Design review of a minibinder against a HEPN domain-containing protein

The starting design is a 67-residue minibinder with four helices, which rests mainly through its first and third helices on a HEPN domain-containing protein from an Atribacteria bacterium. All structures and binding effects described here are computed predictions, and none has been measured.

Target sequence, possibly one domain of the protein: MKKHRKESKRWFDQSLEDLISAKILHYNKRYYLVCFLSHQIVEKALKSVIYLNKEDLVLGHSIKKLSNWAGEFDNRFKKLGLEVSILDTYYIPTRYPNGLPDGIPAEIFNKNIAQNALNLVKKSIKVVRNYLILNFFRII

Starting binder sequence: MTPEEILEALLRGVDFTDEEVKEYADIVRNADELSDEEKSMALRALKSVLILNGIDEEIIERYFGDR

Predicted complex (target, then binder):
């Protein structure tokens, strides 16, 4: 397996493991961590696309920037980014009280916010999965 | 279903039931026409369906652990 295909698979696999963790946390009502992991899942899934396209070093945490970057390879990722870049607003405030005007992350990020974040994750995973299938299989 | 039909259905966005995913994973694992790389990616795609359906992590590991 070529280095870039192996790296792409590693990032996609980790995004799926993070999703399993997010569902466990959701079941246990740890909604602020669900929101944080939702950002992490989409970041990793988008990096899997970028690594598949032979990039050596994919840095950054911005879903907006990563979706635009992945969009250079397939315009569906630019369209996806318009919908899911809101997850960037969860990256700092879910971990640090000083990222919020008041309160703590555990109080602010509620069930409804977490469920919306998981819905965006589901959409993102489906788009990335389709891209990976098309690039790994010749039968399509 | 053939492995090719399974992959085409995934691309079209067809939702599989949990039972269908289990059946299709066995088909993919036994598909001599698929390379190891193709099998690996197809199994990851099928695993994602179970994860998105909210299946118990123990069940996901049983079907999609290193086997």
């Amino acid at each position: 397996m070529k280095k870039h295909r192996k790296e792409s698979k590693r990032w996609f696999d980790q995004s799926l493991e993070d999703l399993i963790s997010a569902k466990i946390l959701h079941y246990n009502k740890r909604y602020y961590l669900v929101c944080f992991l939702s950002h992490q899942i989409v970041e990793k899934a988008l990096k899997s696309v970028i690594y598949l396209n032979k990039e050596d070093l994919v840095l950054g945490h911005s879903i907006k920037k990563l979706s635009n970057w992945a969009g250079e390879f397939d315009n569906r990722f630019k369209k996806l980014g318009l919908e899911v870049s809101i997850l960037d607003t969860y990256y700092i405030p879910t971990r640090y009280p000083n990222g919020l005007p008041d309160g703590i992350p555990a109080e602010i990020f509620n069930k409804n916010i977490a469920q919306n974040a998981l819905n965006l994750v589901k959409k993102s995973i489906k788009v990335v999965r389709n891209y990976l299938i098309l690039n790994f299989f010749r039968i399509i | 279903m053939t492995p090719e039909e399974i992959l085409e259905a995934l691309l079209r966005g067809v939702d599989f039931t949990d039972e269908e995913v289990k059946e299709y994973a066995d088909i993919v694992r036994n598909a001599d026409e698929l390379s190891d790389e193709e099998k690996s990616m197809a199994l990851r795609a099928l695993k994602s369906v179970l994860i998105l359906n909210g299946i118990d992590e123990e069940i996901i590991e049983r079907y999609f652990g290193d086997r």

On binder helix 1, Leu7, Leu10 and Leu11 cover a hydrophobic patch around target Ile133, Leu134 and Phe137. Helix 3 adds Met41 against target Phe12, Phe136 and Phe137, and Ile51 against target Leu16, Leu19 and Ile20. Binder Glu37, Arg44 and Lys47 form salt bridges with target Arg5, Asp13 and Glu17, respectively. Each round modifies the best design so far, called the reference, and is compared with it.

Round 1 introduces Gly13Asp and Ala45Phe, and the result is a large decline in predicted binding. In the reference, binder Gly13 lies in a loop without lasting target contact, while Ala45 touches target Arg129 and Ile133. The variant cannot be placed reliably, so contacts do not explain the loss. The starting design remains the reference.

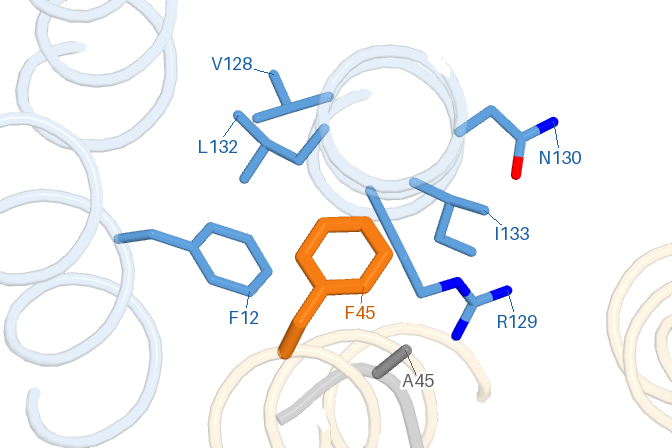
Ala45Phe is overlaid on the reference pose, with the old side chain gray, the new one orange and target residues, including Phe12, Arg129 and Ile133, blue. Dashes in these pictures mark polar contacts in a single prediction; the discussion ignores those that don't recur across predictions.

For the Glu4Arg and Gly13Asp variant of round 2, the interface is predicted to bind far worse. Binder Glu4 originally lies against target Ile139, but the variant has no dependable pose to compare. Both rounds so far share Gly13Asp, though neither tests it alone. The changes are dropped.

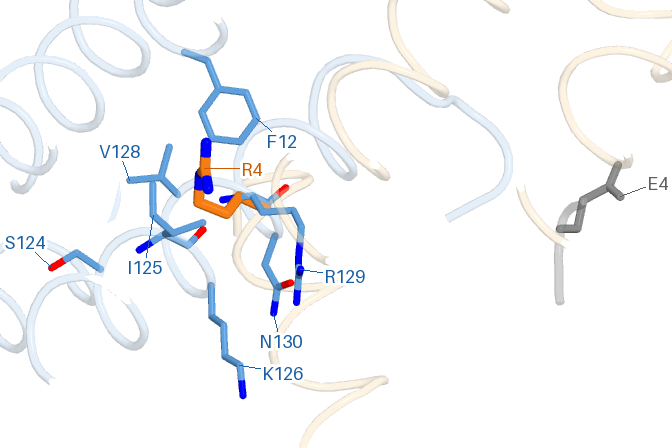
Glu4Arg is overlaid on the reference pose, with target Ile125, Lys126 and Arg129 drawn.

If the binder takes Glu4Arg and Ala45Phe, as in round 3, it is expected to bind more strongly. Binder Arg4 hydrogen-bonds to the backbone of target Ile139. Phe45 keeps alanine's contacts and also reaches target Phe12, Leu132 and Phe137, suggesting that the ring fills a hydrophobic hollow that a methyl group cannot. Binder Ile51 and Leu52 lose touch with target Leu16 and Leu19, respectively. Neither change can take sole credit, and both enter the reference.

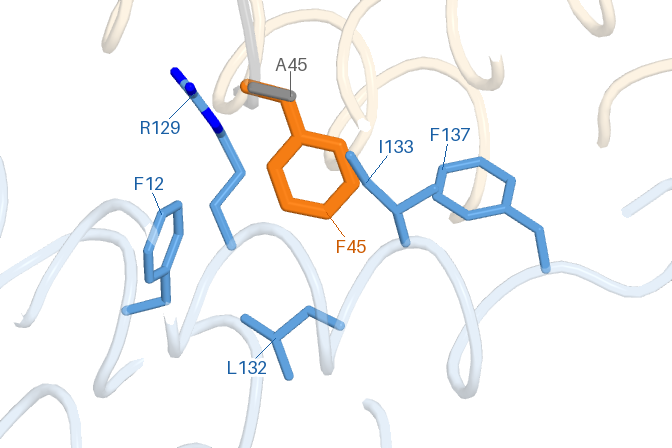
Ala45Phe is shown among target Phe12, Arg129, Leu132, Ile133 and Phe137.

In round 4, following Leu7Gln, Glu8Lys and Phe45Leu, predicted affinity decreases sharply. Binder Gln7 hydrogen-bonds to the target backbone at Ile133 and Leu134, but positions 7 and 8 both lose target Ile140, and Leu45 falls short of target Leu132. Binder Arg4 also loses its hydrogen bond, and Met41 leaves target Phe137. The new polar bonds probably cannot repay the thinner hydrophobic packing, and the reference stands.

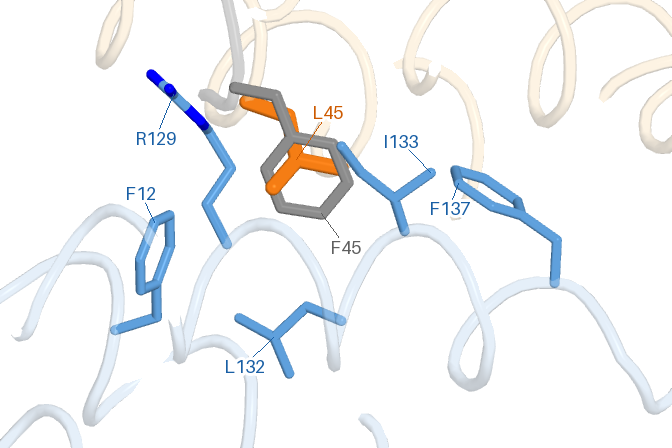
Phe45Leu is shown with target Phe12, Leu132, Ile133 and Phe137.

In round 5, Leu11Phe and Glu37Asp leave the binder's predicted potency about the same. Binder Phe11 keeps target Asn130 and Ile133, adds a backbone hydrogen bond to the former and exchanges Leu134 for Ile140. The shorter Asp37 gives up target Arg5 and Phe136 but hydrogen-bonds to the backbone of target Met1. Gains and losses may cancel, and neither change is kept.

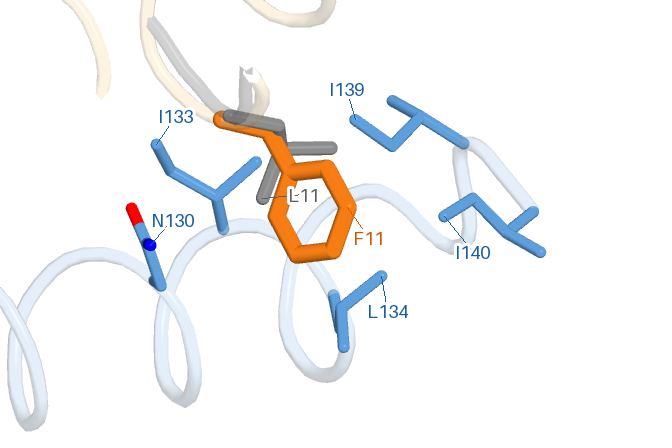
Leu11Phe is shown beside target Asn130, Ile133, Leu134 and Ile140.

Round 6 brings in Gly13Asp, Lys22Arg, Asn53Asp and Phe64Val, and what follows is an improvement in predicted binding. Binder Asp13 forms a salt bridge with target Lys126, while the other three positions have no persistent target contact before or after. The bridge is a plausible contributor, but Gly13Asp also appears in the losses of rounds 1 and 2, so any benefit seems to depend on the surrounding sequence. All four changes carry forward.

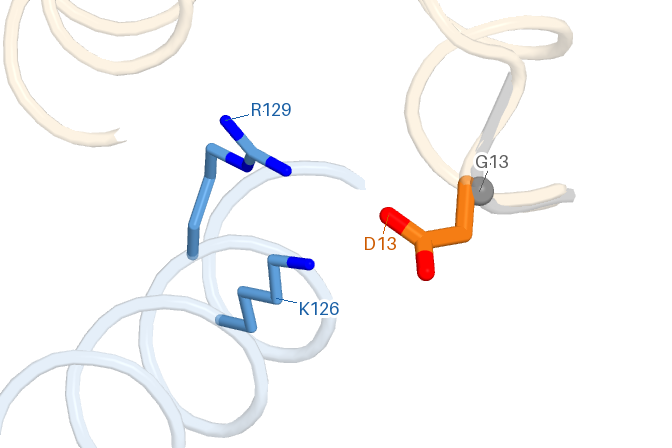
Gly13Asp is shown with target Lys126 and Arg129.

For round 7's Glu37Lys and Met41Ala variant, the modelled interface binds far worse. In the reference, binder Glu37 pairs with target Arg5, and Met41 lies against target Lys9, Leu132, Phe136 and Phe137. No reliable pose emerges, but lysine would bring like charges together and alanine would remove much of that packing. Both are discarded.

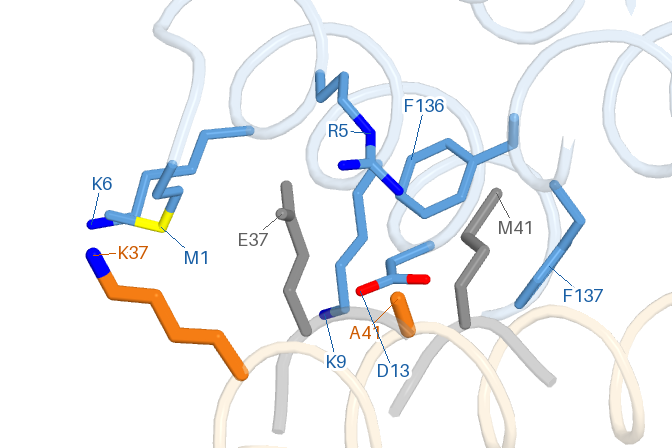
Met41Ala and Glu37Lys are overlaid on the reference pose near target Arg5, Phe136 and Phe137.

If the binder receives Leu7Ser and Leu11Phe, as in round 8, it is predicted to bind much less strongly. The two leucines cover the patch around target Ile133, and the variant's placement is uncertain. Since Phe11 is tolerated in round 5, suspicion falls on the small, polar serine, although it is not tested alone. The reference is unchanged.

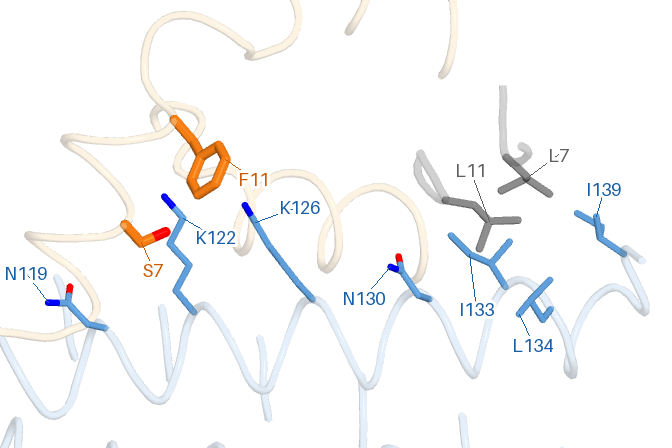
Leu11Phe and Leu7Ser are overlaid on the reference pose near target Asn130, Ile133 and Leu134.

After Leu11Trp and Val49Ala in round 9, computed affinity falls steeply. Binder Leu11 sits against target Asn130, Ile133 and Leu134, whereas Val49 only grazes target Arg129. Tryptophan may be too bulky, or alanine may weaken the binder's own packing, but without a trustworthy pose this stays open. Neither is retained.

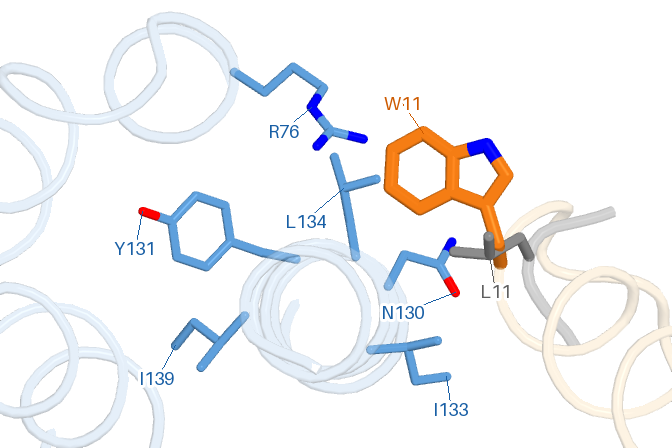
Leu11Trp is shown with target Asn130, Tyr131, Ile133 and Leu134.

In round 10, Arg44Asn and Leu52Tyr render the binder much less potent in the prediction. Binder Arg44 bridges to target Asp13 and Glu17 in the reference, while neutral Asn44 offers a hydrogen bond to that aspartate and a contact with target Leu16. Tyr52 keeps target Lys122 and trades Lys126 for Leu19. Lost charge pairing is a likely cost, though the tyrosine may contribute. The reference holds.

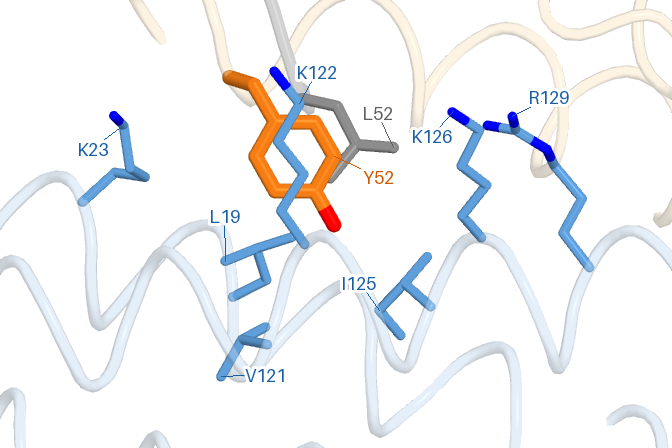
Leu52Tyr is shown among target Leu19, Lys122 and Lys126.

Introduce Arg4Glu and Ile51Thr, as round 11 does, and predicted binding declines greatly. Binder Arg4 touches target Ile139 in the reference, and Ile51 meets target Leu16, Leu19 and Ile20. The variant has no settled placement, but threonine's hydroxyl would suit that nonpolar surface poorly, and Glu4 undoes a change from round 3. Both are set aside.

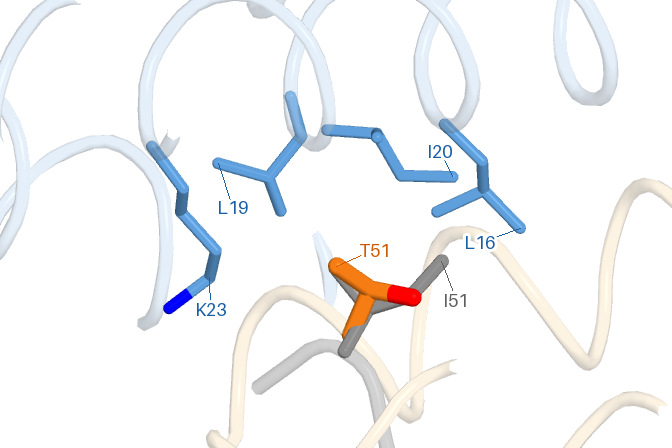
Ile51Thr is overlaid on the reference pose beside target Leu16, Leu19, Ile20 and Lys23.

For the Glu37Asp, Ala42Leu and Ile51Val variant of round 12, the interface is computed to bind better. Binder Asp37 keeps target Phe136 but loses Met1 and the Arg5 bridge. Leu42 meets target Phe137, as alanine did, perhaps burying more of the ring. Val51 retains target Leu19, Ile20 and a backbone hydrogen bond to Lys23, while releasing Leu16. Binder Lys47 now touches that leucine, and Ser40 reaches target Lys9. The contacts single out no cause, and all three changes join the reference.

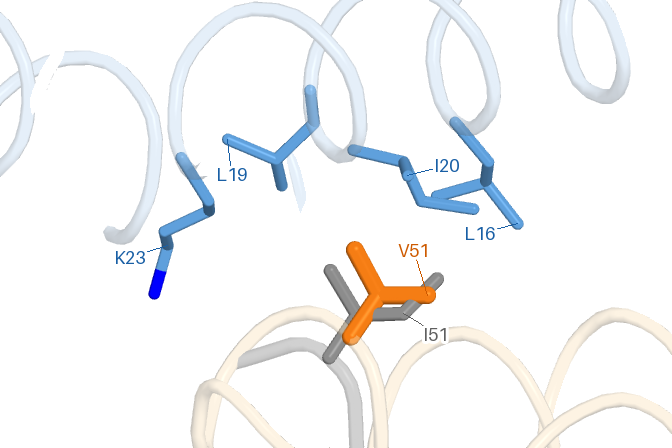
Ile51Val is shown with target Leu16, Leu19, Ile20 and Lys23.

If the binder is given Glu38Asn, Met41Val, Arg44Lys and Val49Glu, as in round 13, it is expected to bind far more weakly. Binder Glu38 and Met41 cover target Phe136 and Phe137, Arg44 pairs with target Asp13, and Val49 skims target Arg129. The new contacts cannot be established, though short, branched valine may lack methionine's reach and favors a helix less. None is adopted.

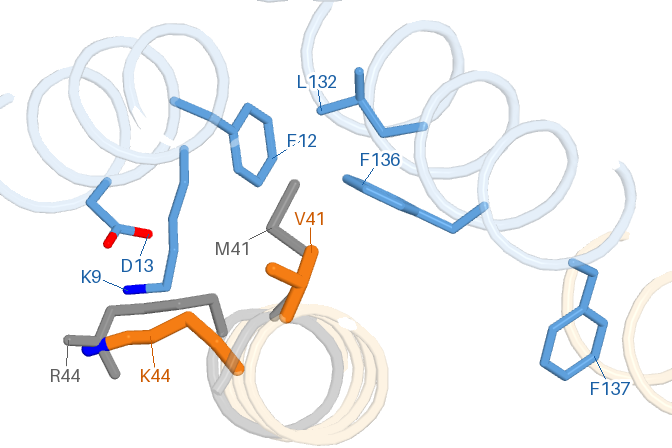
Met41Val and Arg44Lys are shown with target Phe12, Asp13, Phe136 and Phe137.

Following Leu7Asn, Leu10Met, Leu11Gln and Glu38Met in round 14, predicted affinity drops heavily. All three binder leucines converge on target Ile133, with Glu38 against target Phe136 and Phe137. No convincing pose results, and placing two polar amides on this hydrophobic patch is a likely reason. The reference stays.

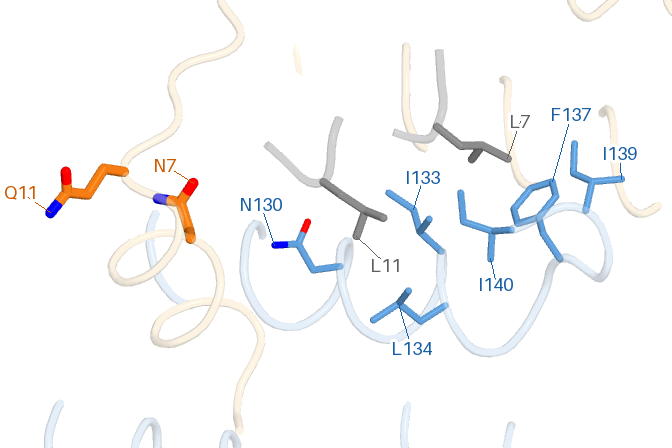
Leu7Asn and Leu11Gln are overlaid on the reference pose near target Ile133, Leu134 and Phe137.

In round 15, Arg4Asp, Glu8Asp and Ser48Gln make the binder far less potent in the model. In the reference, binder Arg4 bonds to the backbone of target Ile139, Glu8 brushes target Ile140, and Ser48 touches target Leu16 while hydrogen-bonding to Arg129. The variant's pose is unresolved. Aspartate's side chain cannot donate a hydrogen bond as arginine's does, and glutamine may crowd the serine's site. All three are dropped.

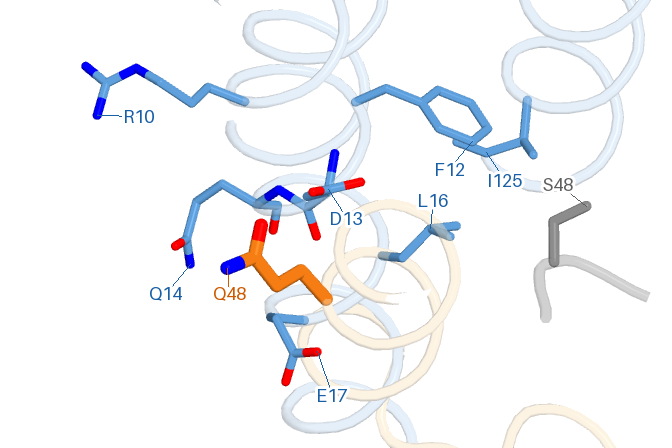
Ser48Gln is overlaid on the reference pose near target Phe12, Asp13 and Leu16.

Round 16 introduces Asp13Glu and Val51Gly, giving a large decline in modelled binding. Binder Asp13 bridges to target Lys126 and Arg129 in the reference, and Val51 covers target Leu19 and Ile20. The variant cannot be positioned with confidence. Glycine removes packing and tends to loosen helices, while glutamate keeps the charge but may misplace it. Neither carries forward.

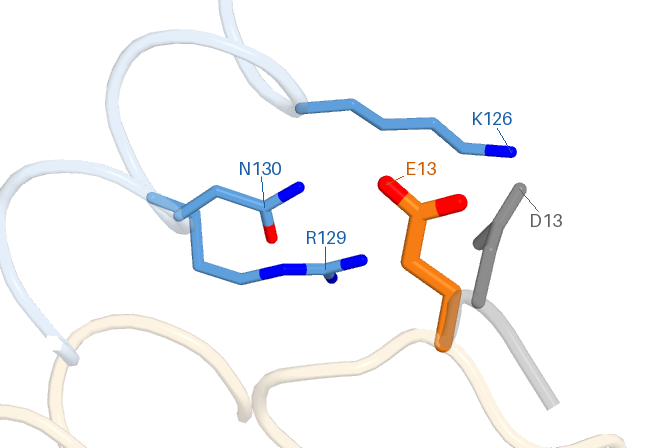
Asp13Glu is overlaid on the reference pose beside target Lys126, Arg129 and Asn130.

For round 17's Arg4Glu, Arg44Glu, Ser48Gln and Leu52Asp variant, the interface is predicted to bind much worse. No dependable pose is found. Binder Glu44 would probably repel target Asp13, and Asp52 would give up leucine's packing against target Leu19, Lys122 and Lys126. The hydrogen bonds from binder Arg4 and Ser48 are also at risk. The reference is kept.

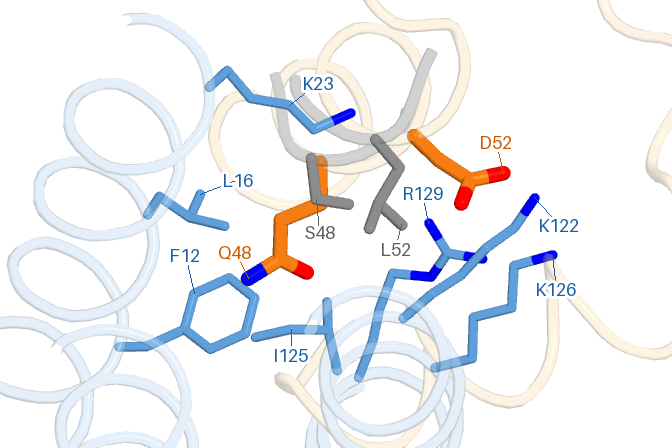
Leu52Asp and Ser48Gln are overlaid on the reference pose near target Leu16, Lys122, Lys126 and Arg129.

If the binder carries Arg4Tyr, Asp37Glu and Val49Ala, as in round 18, it is expected to bind far less strongly. Binder Tyr4 loses hold of target Ile139, and Glu37 moves from target Phe136 to Met1 without recovering the Arg5 bridge. Ala49, like valine, only grazes target Arg129. Binder Ser40 and Leu42 also lose their packing against target Lys9 and Phe137, suggesting a wider loosening. The changes are discarded.

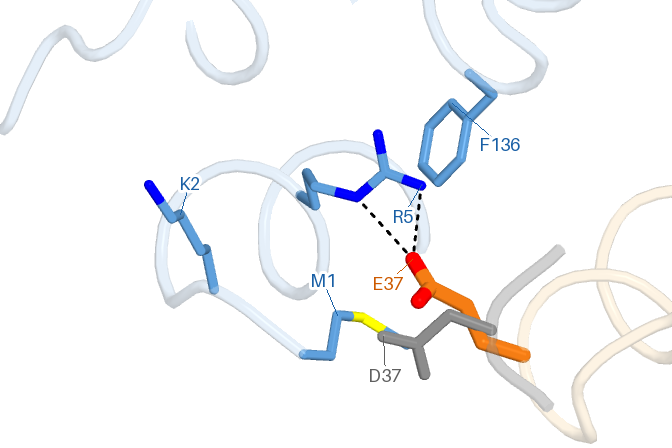
Asp37Glu is shown with target Met1, Lys2, Arg5 and Phe136.

After Arg4Ile, Asp37Ser, Val51Ala and Asp53His in round 19, computed affinity decreases greatly. The variant lacks a reliable pose. Isoleucine cannot supply binder Arg4's hydrogen bond, and Ser37 and Ala51 would offer less surface to target Phe136, Leu19 and Ile20. Binder Asp53 hardly reaches target Lys23, so its part is unclear. None is kept.

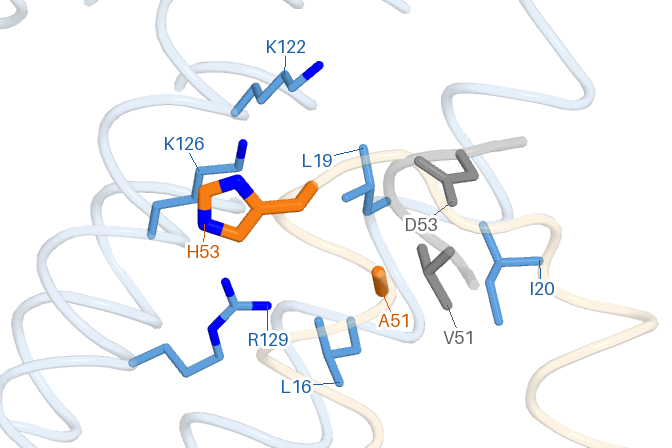
Val51Ala and Asp53His are overlaid on the reference pose near target Leu16, Leu19 and Ile20.

The best design overall comes from round 12. It carries Glu4Arg, Gly13Asp, Lys22Arg, Glu37Asp, Ala42Leu, Ala45Phe, Ile51Val, Asn53Asp and Phe64Val, has a confidently modelled interface, and is predicted to bind far better than the start.

Final binder sequence: MTPREILEALLRDVDFTDEEVREYADIVRNADELSDDEKSMLLRFLKSVLVLDGIDEEIIERYVGDR

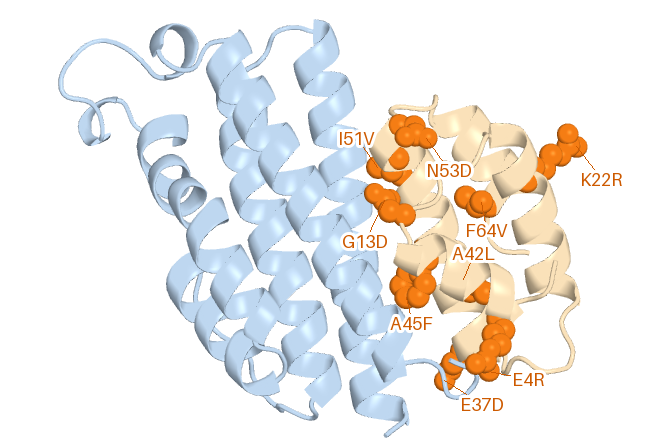
The whole final complex shows the target in pale blue and the binder in pale orange, with side chains that differ from the start as orange spheres.

The predictions favor a binder that covers the hydrophobic surface around target Phe12, Ile133, Phe136 and Phe137, using leucines at binder positions 7, 10, 11 and 42, methionine at 41 and phenylalanine at 45. Phenylalanine appears tolerable at 11 in one setting. A second patch around target Leu19 and Ile20 suits aliphatic side chains such as binder Val51 and Leu52.

Around these patches, the favored polar partners are binder Arg4 for the backbone of target Ile139, binder Asp13 for target Lys126 and Arg129, a small Ser48 for target Arg129, and positive Arg44 and Lys47 for target Asp13 and Glu17. The salt bridge to target Arg5 appears dispensable. The predictions discourage polar replacements at binder positions 7, 11, 51 and 52, smaller side chains at 41 and 45, anything smaller than valine at 51, glutamine at 48, and loss of arginine at 4 or 44. Because every round combines changes, each of these preferences is an inference from the combinations tried.